Mutating an antibody Fv against a cold shock domain-containing protein

The starting design was an antibody Fv modelled against a cold shock domain-containing protein from a Chloroflexota bacterium. All structures and changes in binding described here came from computation, not experiment. Residues are numbered sequentially along each chain, without an antibody numbering scheme.

Target: MLDSGRSQPGQGTPRKRSSAGDNFAKELATDVAQNGTIKRLVMDRGFGFLSGEDGKEYFFHRSSVEGSFEGLQEGQKVSFDVEASAPKGPRASRVRVA

Starting design: VH: QVQLQESGPGLVKPSETLSLTCTVSGFSVSSYSFHWVRQAPGKGLEWLGVIYENGSTNYNTPFTSRLTISVDTSKNQFSLKLSSVTAADTAVYYCARDETFELAHWGQGTLVTVSS VL: EIVLTQSPDFQSVTPKEKVTITCRASQSVEFFLHWYQQKPDQSPKLLIKHAILLESGIPSRFSGSGSGTDFTLTINSLEAEDAATYYCQQSNLVIWTFGQGTKLEIK

The two are predicted to dock like this:
């Protein structure tokens, strides 16, 4: 279940990601956590995709990984938050080995 | 099988409201975001707007005053209403499912002609 | 709004030739750039997603490259069935946009 109380109220410019690790985790602390499985990794470009328990595919950038992006493997179980403040579609944050 | 199918009147009079329905099957309409895209005869693709999983919407700038996208979960459908149509709104209208910021599943499209 | 400009608008090509189509964004779209093929009287078909990722079921002669503002779709050995109109599309901002299209015809 998404945290609907944390949805952005308006259309304003979506918040761009800041540098890795600064306020990202704090902004997403109110997002809904899920378990998922790494579906695909594009190591040389620093992004990937995971499947959530809801059956949907989520995008994530290496800056959203807690720990080592380079240590992830396809098929690996993770937990993650759905970004409630980004109306651009399904993005994952705080991706972490489960 | 993931399928989307547009339906609605093929002819709409000027100044009236164009109303289309996209019926989805193989999945729940409440589980994804959905887009409408149109294509005037001989022209390119034009993005109209999106309805997200949580029911919120975003519309392309020229359509913000005329376009409404909504969902009916009991019928597994989502819909488009475009008010005050003119001949410029004659197009093939497509519904499509959002995957991960791209559109991999499209309906077949339905031609809507705006004419007296 | 992000404007996507494709080049060329039209190209007449011979089978087995290499074809390149470019898409330039008016501002960075990062890797949120996708390519579609549309044949007459058909729905668009996704070919390449996120600039470089080949969609399942698409022949390997199709490839994508680029990031930021400059992107290329390549067909390495054109087949007759590739005669179609090709569109780039960005999803980096809330408002999505398509390029104007590139029509390929068989010479």
């Amino acid at each position: 279940m998404l945290d609907s109380g944390r949805s952005q109220p308006g259309q304003g410019t979506p918040r761009k990601r800041s540098s890795a690790g600064d306020n990202f985790a704090k902004e997403l602390a109110t997002d809904v956590a899920q378990n998922g499985t790494i579906k695909r990794l594009v190591m040389d470009r620093g992004f990937g995709f995971l499947s959530g328990e809801d059956g949907k595919e989520y995008f994530f950038h290496r800056s959203s990984v807690e720990g080592s992006f380079e240590g992830l493997q396809e098929g690996q179980k993770v937990s993650f938050d759905v970004e409630a403040s980004a109306p651009k579609g399904p993005r994952a944050s705080r991706v972490r080995v489960a | 099988q993931v399928q989307l199918q547009e339906s609605g009147p093929g002819l709409v009079k000027p100044s009236e409201t164009l109303s289309l329905t996209c019926t989805v099957s193989g999945f729940s309409v409440s589980s994804y975001s959905f887009h409408w895209v149109r294509q005037a005869p001989g022209k390119g693709l034009e993005w109209l707007g999106v309805i997200y999983e949580n029911g919120s919407t975003n519309y392309n700038t020229p359509f913000t005053s005329r376009l409404t996208i909504s969902v009916d979960t009991s019928k597994n459908q989502f819909s488009l209403k475009l008010s005050s149509v003119t001949a410029a709104d004659t197009a093939v209208y497509y519904c499509a499912r959002d995957e991960t910021f791209e559109l991999a599943h499209w309906g077949q499209g339905t031609l809507v002609t705006v004419s007296s | 709004e992000i404007v996507l400009t494709q080049s060329p608008d039209f190209q007449s090509v011979t089978p087995k030739e290499k074809v390149t189509i470019t898409c330039r964004a008016s501002q960075s779209v990062e890797f949120f750039l996708h390519w579609y093929q549309q044949k007459p009287d058909q729905s668009p078909k996704l070919l390449i997603k996120h600039a470089i990722l080949l969609e399942s079921g698409i022949p390997s002669r199709f490839s994508g490259s680029g990031s930021g503002t400059d992107f290329t779709l390549t067909i390495n050995s054109l087949e007759a069935e590739d005669a179609a109109t090709y569109y780039c599309q960005q999803s980096n901002l809330v408002i999505w946009t398509f390029g104007q299209g590139t029509k390929l015809e068989i010479k």

The Fv sat across the target's strands and a nearby loop. Light-chain Phe31, Phe32, His50 and Leu53 covered an aromatic patch formed by target Phe47, Phe49 and Phe59, while light-chain Ile52 reached Arg45 in a target helix. In CDR-H3, heavy-chain Thr100 rested on the strands and Phe101 on the target loop from Lys88 to Arg91, which CDR-L3 also met at Pro87 and Lys88. Heavy-chain Ser31, Tyr32 and Glu53 gathered around target Lys56.

Each step was compared with the parent sequence, meaning the best design up to that point.

1. The first step was heavy-chain N58Y + light-chain L53R. Asn58 had no stable target contact, whereas Leu53 lay against target Arg40, Val42, Phe47 and Phe49. The variant scored below the parent sequence and was dropped. It had no reliable pose. An arginine plausibly suited neither the hydrophobic patch nor its neighbour Arg40, but the two mutations were not tested separately.

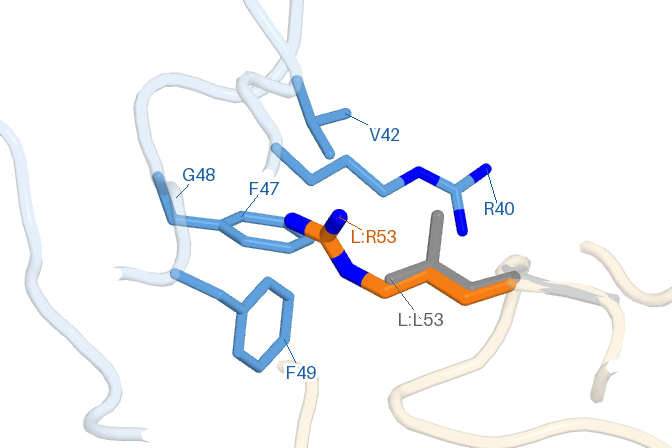
Light-chain L53R overlaid on the parent pose, with the old side chain gray, the new one orange, and target residues including Arg40, Val42, Phe47 and Phe49 blue. Throughout, dashed lines are the polar contacts of just the one model drawn; some don't hold up in repeat predictions, and the text doesn't count them.

2. Heavy-chain E53Y replaced a CDR-H2 glutamate that leaned on target Lys56 and formed a salt bridge with it. The modelled interaction got weaker, so Glu53 stayed. The variant could not be placed with confidence, but a neutral tyrosine presumably gave up a useful charge pair.

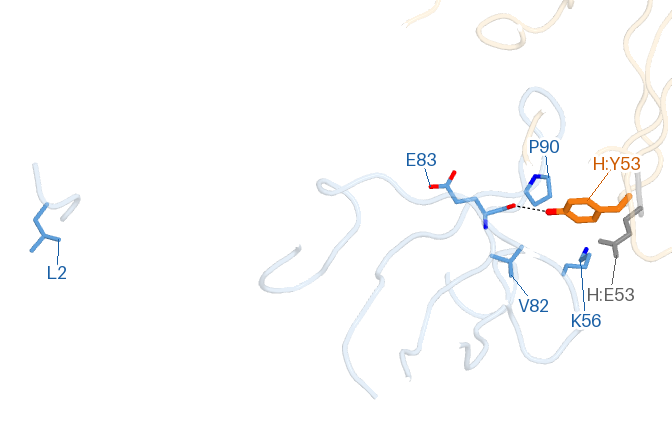
Heavy-chain E53Y, with target residues including Lys56, Glu83 and Pro90.

3. Heavy-chain Y52F removed the hydroxyl from a CDR-H2 tyrosine that grazed target Pro87. It came out about level in the prediction and was not kept. In a shifted pose, Phe52 settled against Pro87, while light-chain Ile52 lost target Arg45 and light-chain Leu53 lost target Phe47. The gain and the losses may have cancelled.

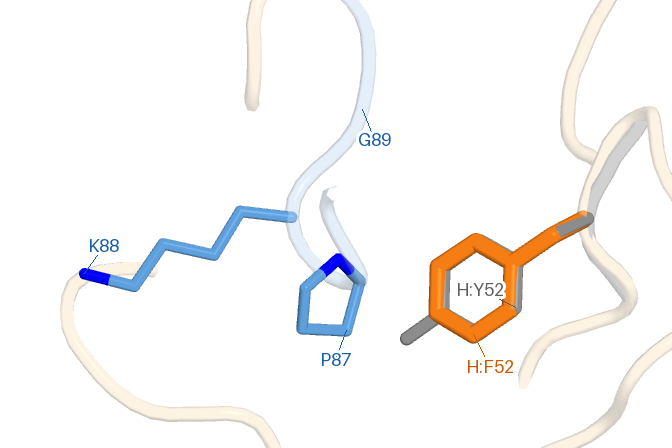
Heavy-chain Y52F near target Pro87, Lys88 and Gly89, with the parent overlaid on the new pose.

4. In CDR-L1, light-chain F31K put a lysine where a ring had rested on target Phe47. By the model, this variant was less likely to bind, and it was set aside. No dependable pose emerged. Positive charge close to target Arg45 was a likely liability.

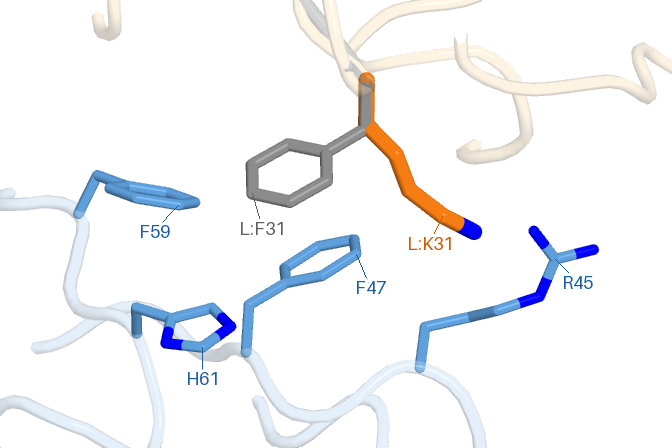
Light-chain F31K overlaid on the parent pose, with target Arg45, Phe47, Phe59 and His61.

5. Light-chain F32W enlarged the neighbouring ring, which contacted target Phe59 and Arg91. The result was inferior by the score, and Phe32 remained. With the new pose uncertain, one possible reading was that tryptophan was too bulky for the space.

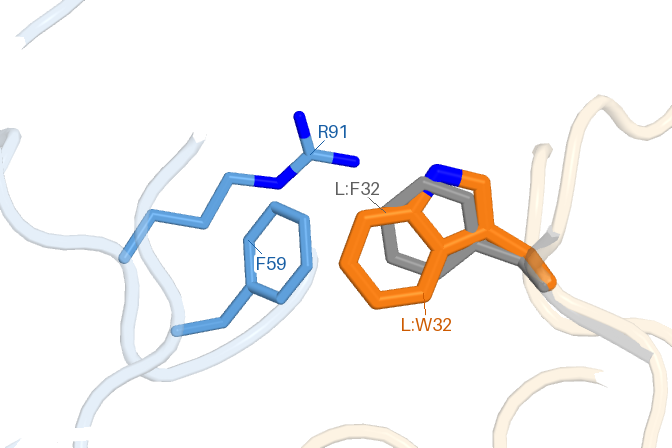
Light-chain F32W overlaid on the parent pose, with target Phe59 and Arg91.

6. Light-chain L93D changed a CDR-L3 leucine that only brushed target Lys88. The variant came out ahead in the prediction and became the parent sequence. Asp93 made no lasting contact, the pose moved, and light-chain Ile52 lost target Arg45. These contacts did not explain the gain, though longer-range attraction to the basic target loop may have contributed.

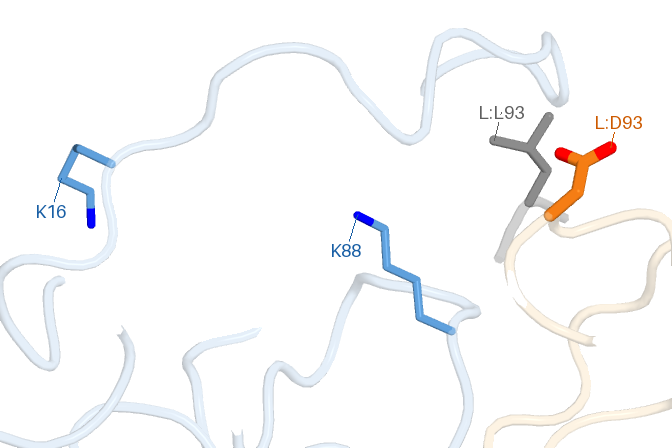
Light-chain L93D, with target Lys16 and Lys88.

7. Heavy-chain E99G + light-chain V94D altered residues that, in the new parent sequence, lightly touched target Pro90 and Pro87, respectively. The pair scored above the parent sequence, and both were carried forward. Gly99 still skimmed Pro90, and Asp94 just reached target Lys88. Heavy-chain Thr100 gained a hydrogen bond to target Glu57, while light-chain His50 lost target Phe59. Either a more flexible CDR-H3 or an acid near Lys88 could have helped.

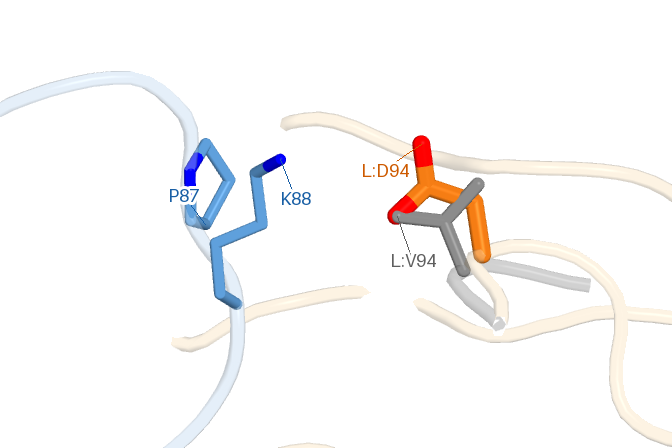
Light-chain V94D, with target Pro87 and Lys88.

8. Heavy-chain F101Y added a hydroxyl to the ring nestled against target Phe59, Lys88, Gly89, Pro90 and Arg91. It fell behind in the prediction and was discarded. Tyr101 kept Phe59 and Lys88 and hydrogen-bonded to the Lys88 backbone, but no longer lay along the rest of the loop. The new bond apparently did not repay the lost packing.

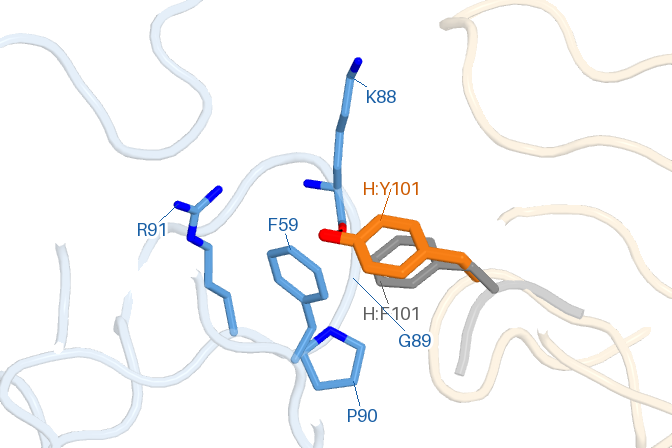
Heavy-chain F101Y, with target Phe59 and Lys88 through Arg91.

9. Heavy-chain Y52F + G99L changed a tyrosine now resting on target Pro87 and the glycine at the edge of target Pro90. The modelled interaction got much weaker, and neither mutation was kept. No trustworthy pose was found. Because Y52F alone had been neutral in an earlier background, crowding by Leu99 was the likelier cause, though unproven.

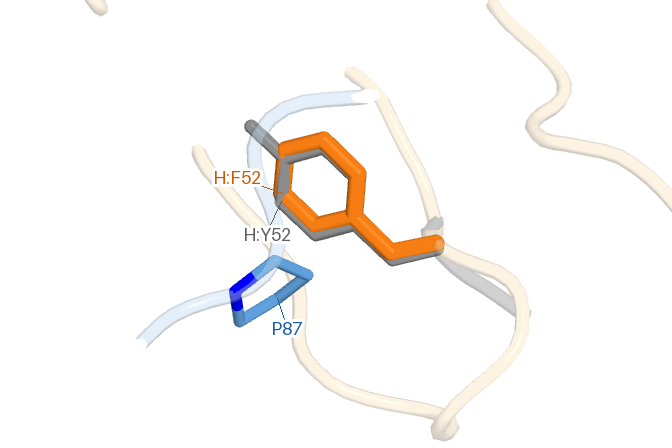
Heavy-chain Y52F overlaid on the parent pose, with target Pro87.

10. Heavy-chain G99V + light-chain D94L placed hydrophobic side chains at positions in faint contact with target Pro90 and Lys88, respectively. The variant scored below the parent sequence, which was retained. Val99 grazed target Glu57 and Pro90, Leu94 lay against Lys88, and the shifted pose lacked the bond from heavy-chain Thr100 to Glu57. A stiffer CDR-H3, the lost negative charge, or both may have been responsible.

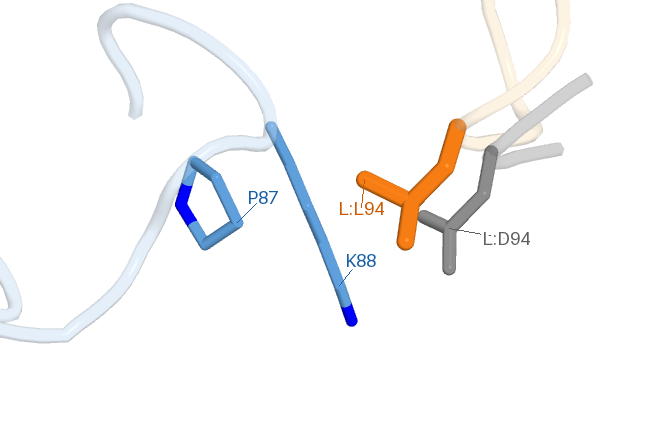
Light-chain D94L, with target Pro87 and Lys88.

11. Light-chain L53Q made a polar residue of the CDR-L2 leucine, then seated on target Arg40 and Phe49. The model rated it less likely to bind, so Leu53 stayed. Gln53 scarcely reached Arg40, and the pose moved. Light-chain His50 lost target Phe47, and heavy-chain Thr100 switched its hydrogen bond to the backbone of target Glu57. Consistent with step 1, this site seemed to need a hydrophobic side chain.

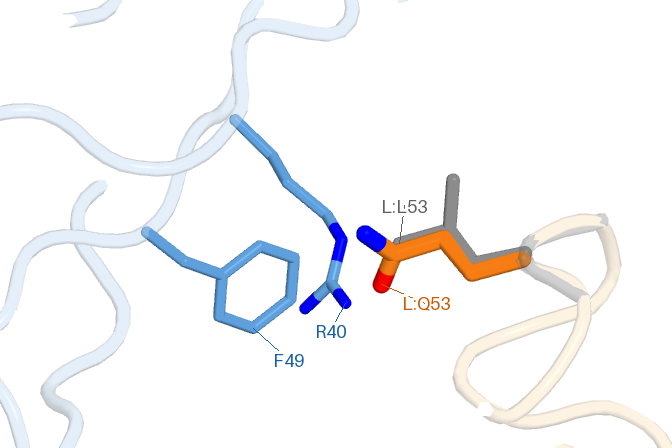
Light-chain L53Q near target Arg40 and Phe49, with the parent overlaid on the new pose.

12. Heavy-chain S56R replaced a CDR-H2 serine in marginal contact with target Pro87. It proved inferior by the score and was not adopted. Arg56 found no regular partner, so the contacts offered little explanation. Extra positive charge near the basic target loop may have been unfavorable.

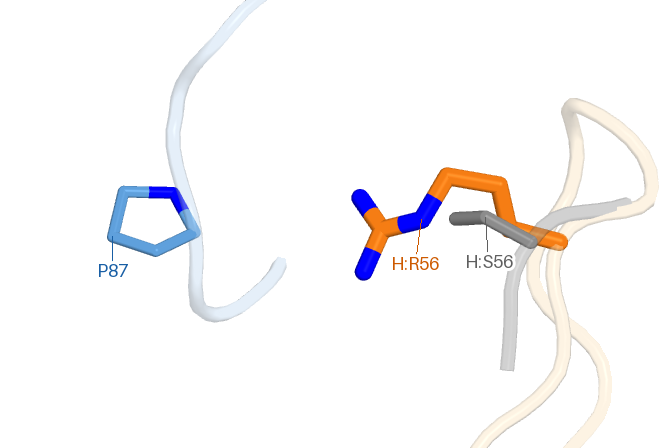
Heavy-chain S56R, with target Pro87.

13. Heavy-chain F101G removed the ring lying against target Phe59 and the loop from Lys88 to Arg91. The modelled interaction weakened, and Phe101 was retained. Gly101 held no stable contact. As the pose shifted, target Glu57 lost its bond to heavy-chain Thr100 and lay close to the like-charged heavy-chain Glu102. The ring probably both supplied packing and positioned CDR-H3.

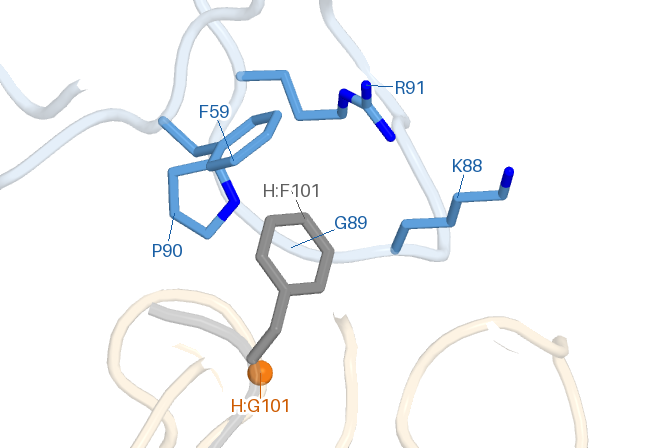
Heavy-chain F101G, with target Phe59 and Lys88 through Arg91.

14. Light-chain F31D exchanged a ring, by then touching target Arg45 and Phe47, for an aspartate. The variant scored far above the parent sequence and took its place. In an adjusted pose, Asp31 formed a salt bridge with Arg45 while still contacting Phe47. Together with the lysine in step 4, this suggested that complementary charge mattered more here than an aromatic ring.

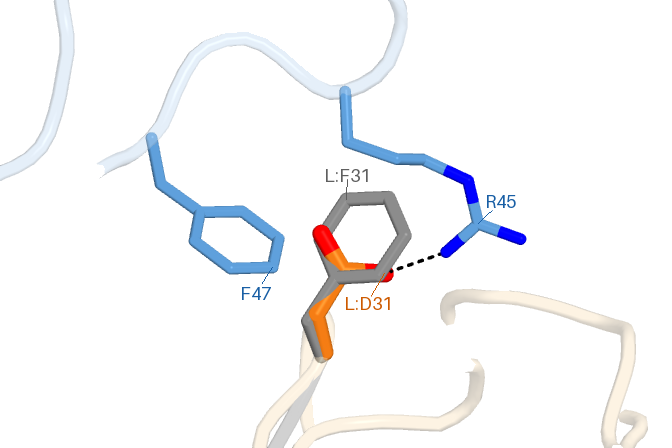
Light-chain F31D near target Arg45 and Phe47, with the parent overlaid on the new pose.

15. Heavy-chain T100D changed the threonine that sat against target Phe49, Glu57, Tyr58 and Pro90 and hydrogen-bonded to Glu57. It came out far behind in the prediction and was rejected. There was no reliable pose to inspect, but aspartate would probably have been repelled by Glu57 and costly to bury among aromatic rings.

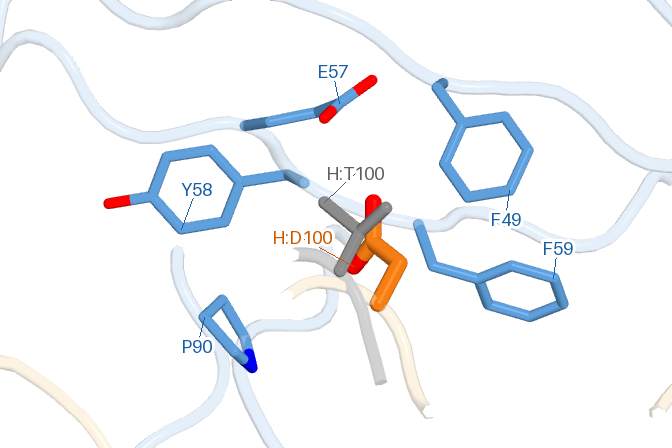
Heavy-chain T100D, with target Phe49, Glu57, Tyr58, Phe59 and Pro90.

16. Light-chain I95N altered a CDR-L3 residue with no consistent target contact. The score was about unchanged, and the parent sequence stood. Asn95 also stayed clear of the target, which may explain the tolerance. Light-chain Asp94 gained contact with target Pro87 and a hydrogen bond to the backbone of target Lys88, without evident benefit.

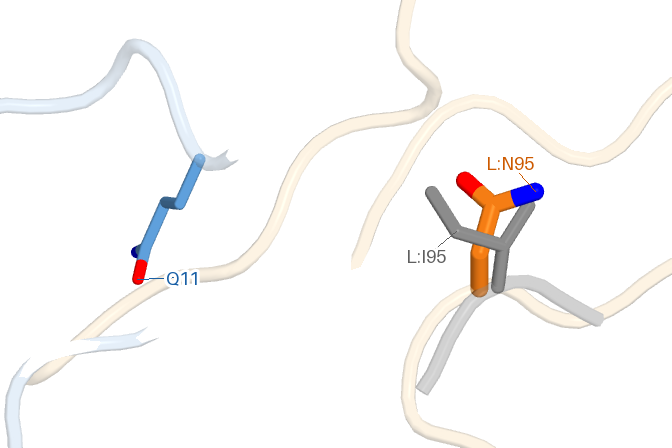
Light-chain I95N, with target Gln11.

17. Heavy-chain G99D gave a short acidic side chain to the glycine skimming target Pro90. By the model, binding was about as likely as before, so Gly99 stayed. Asp99 touched Pro90 just as lightly. The heavy-chain Ser31 backbone gained a hydrogen bond to target Lys56, while heavy-chain Thr100 lost its bond to target Glu57. Neither that bond nor glycine itself appeared essential.

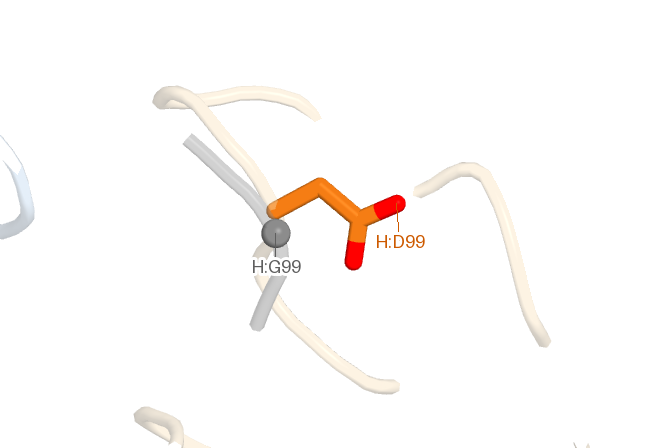
Heavy-chain G99D, with no target residue near enough to be drawn.

18. Light-chain H50K replaced the CDR-L2 histidine lying across target Phe47, Phe49 and Phe59. The variant was far inferior by the score and was dropped. Its pose was uncertain, but a flexible, charged lysine was probably a poor substitute for a flat ring on this aromatic surface.

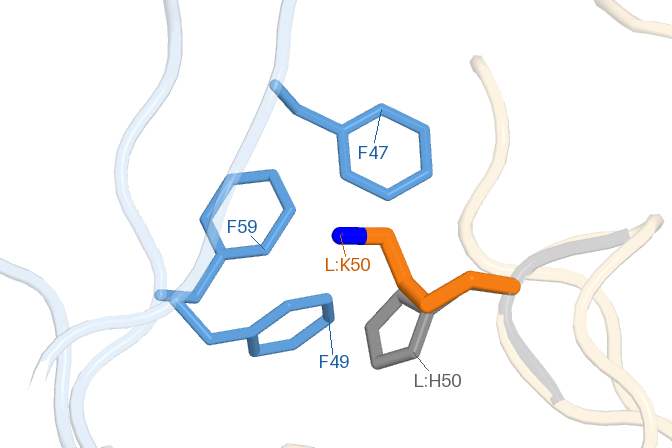
Light-chain H50K overlaid on the parent pose, with target Phe47, Phe49 and Phe59.

The best design overall came from step 14 and carried heavy-chain E99G with light-chain F31D + L93D + V94D. It scored far above the starting design, and its interface was predicted with confidence.

Final design: VH: QVQLQESGPGLVKPSETLSLTCTVSGFSVSSYSFHWVRQAPGKGLEWLGVIYENGSTNYNTPFTSRLTISVDTSKNQFSLKLSSVTAADTAVYYCARDGTFELAHWGQGTLVTVSS VL: EIVLTQSPDFQSVTPKEKVTITCRASQSVEDFLHWYQQKPDQSPKLLIKHAILLESGIPSRFSGSGSGTDFTLTINSLEAEDAATYYCQQSNDDIWTFGQGTKLEIK

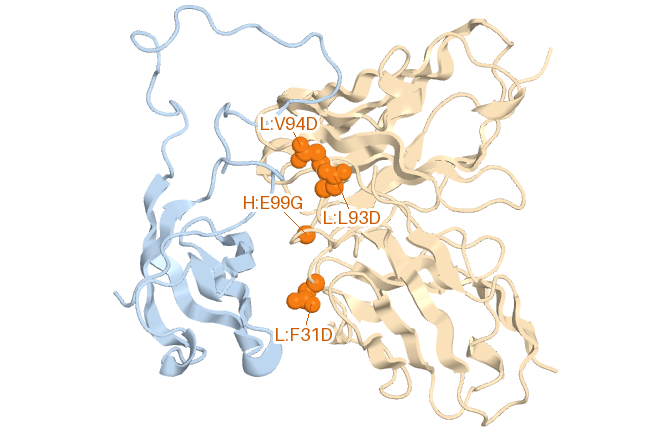
The whole final complex, with the target pale blue, the binder pale orange, and side chains that differ from the start as orange spheres.

At the centre of this target's site, the predictions favored uncharged side chains that fitted closely. Light-chain His50 lay across target Phe47, Phe49 and Phe59, flanked by the hydrophobic light-chain Leu53 and Phe32. Heavy-chain Phe101 bridged target Phe59 and the loop around Pro90, and the small, neutral heavy-chain Thr100 fitted beside target Phe49 and Glu57. Every variant that changed one of these positions scored lower.

Around the rim, the predictions favored acids facing the target's basic residues: light-chain Asp31 with Arg45, and heavy-chain Glu53 with Lys56. Target Arg45 also met light-chain Ile52 and the backbone of light-chain Gly66 in the final model. Near target Lys88, aspartate was preferred at light-chain position 93 and possibly at 94, although the latter was never tested alone.

The predictions argued against positive charge at light-chain positions 31 and 50 or heavy-chain position 56, a polar residue at light-chain 53, and an acid at heavy-chain 100. They also disfavored enlarging light-chain Phe32 and either enlarging or removing the ring of heavy-chain Phe101. Heavy-chain position 99 accepted glycine or aspartate, while branched hydrophobic residues there looked unfavorable, on the evidence of paired mutations only.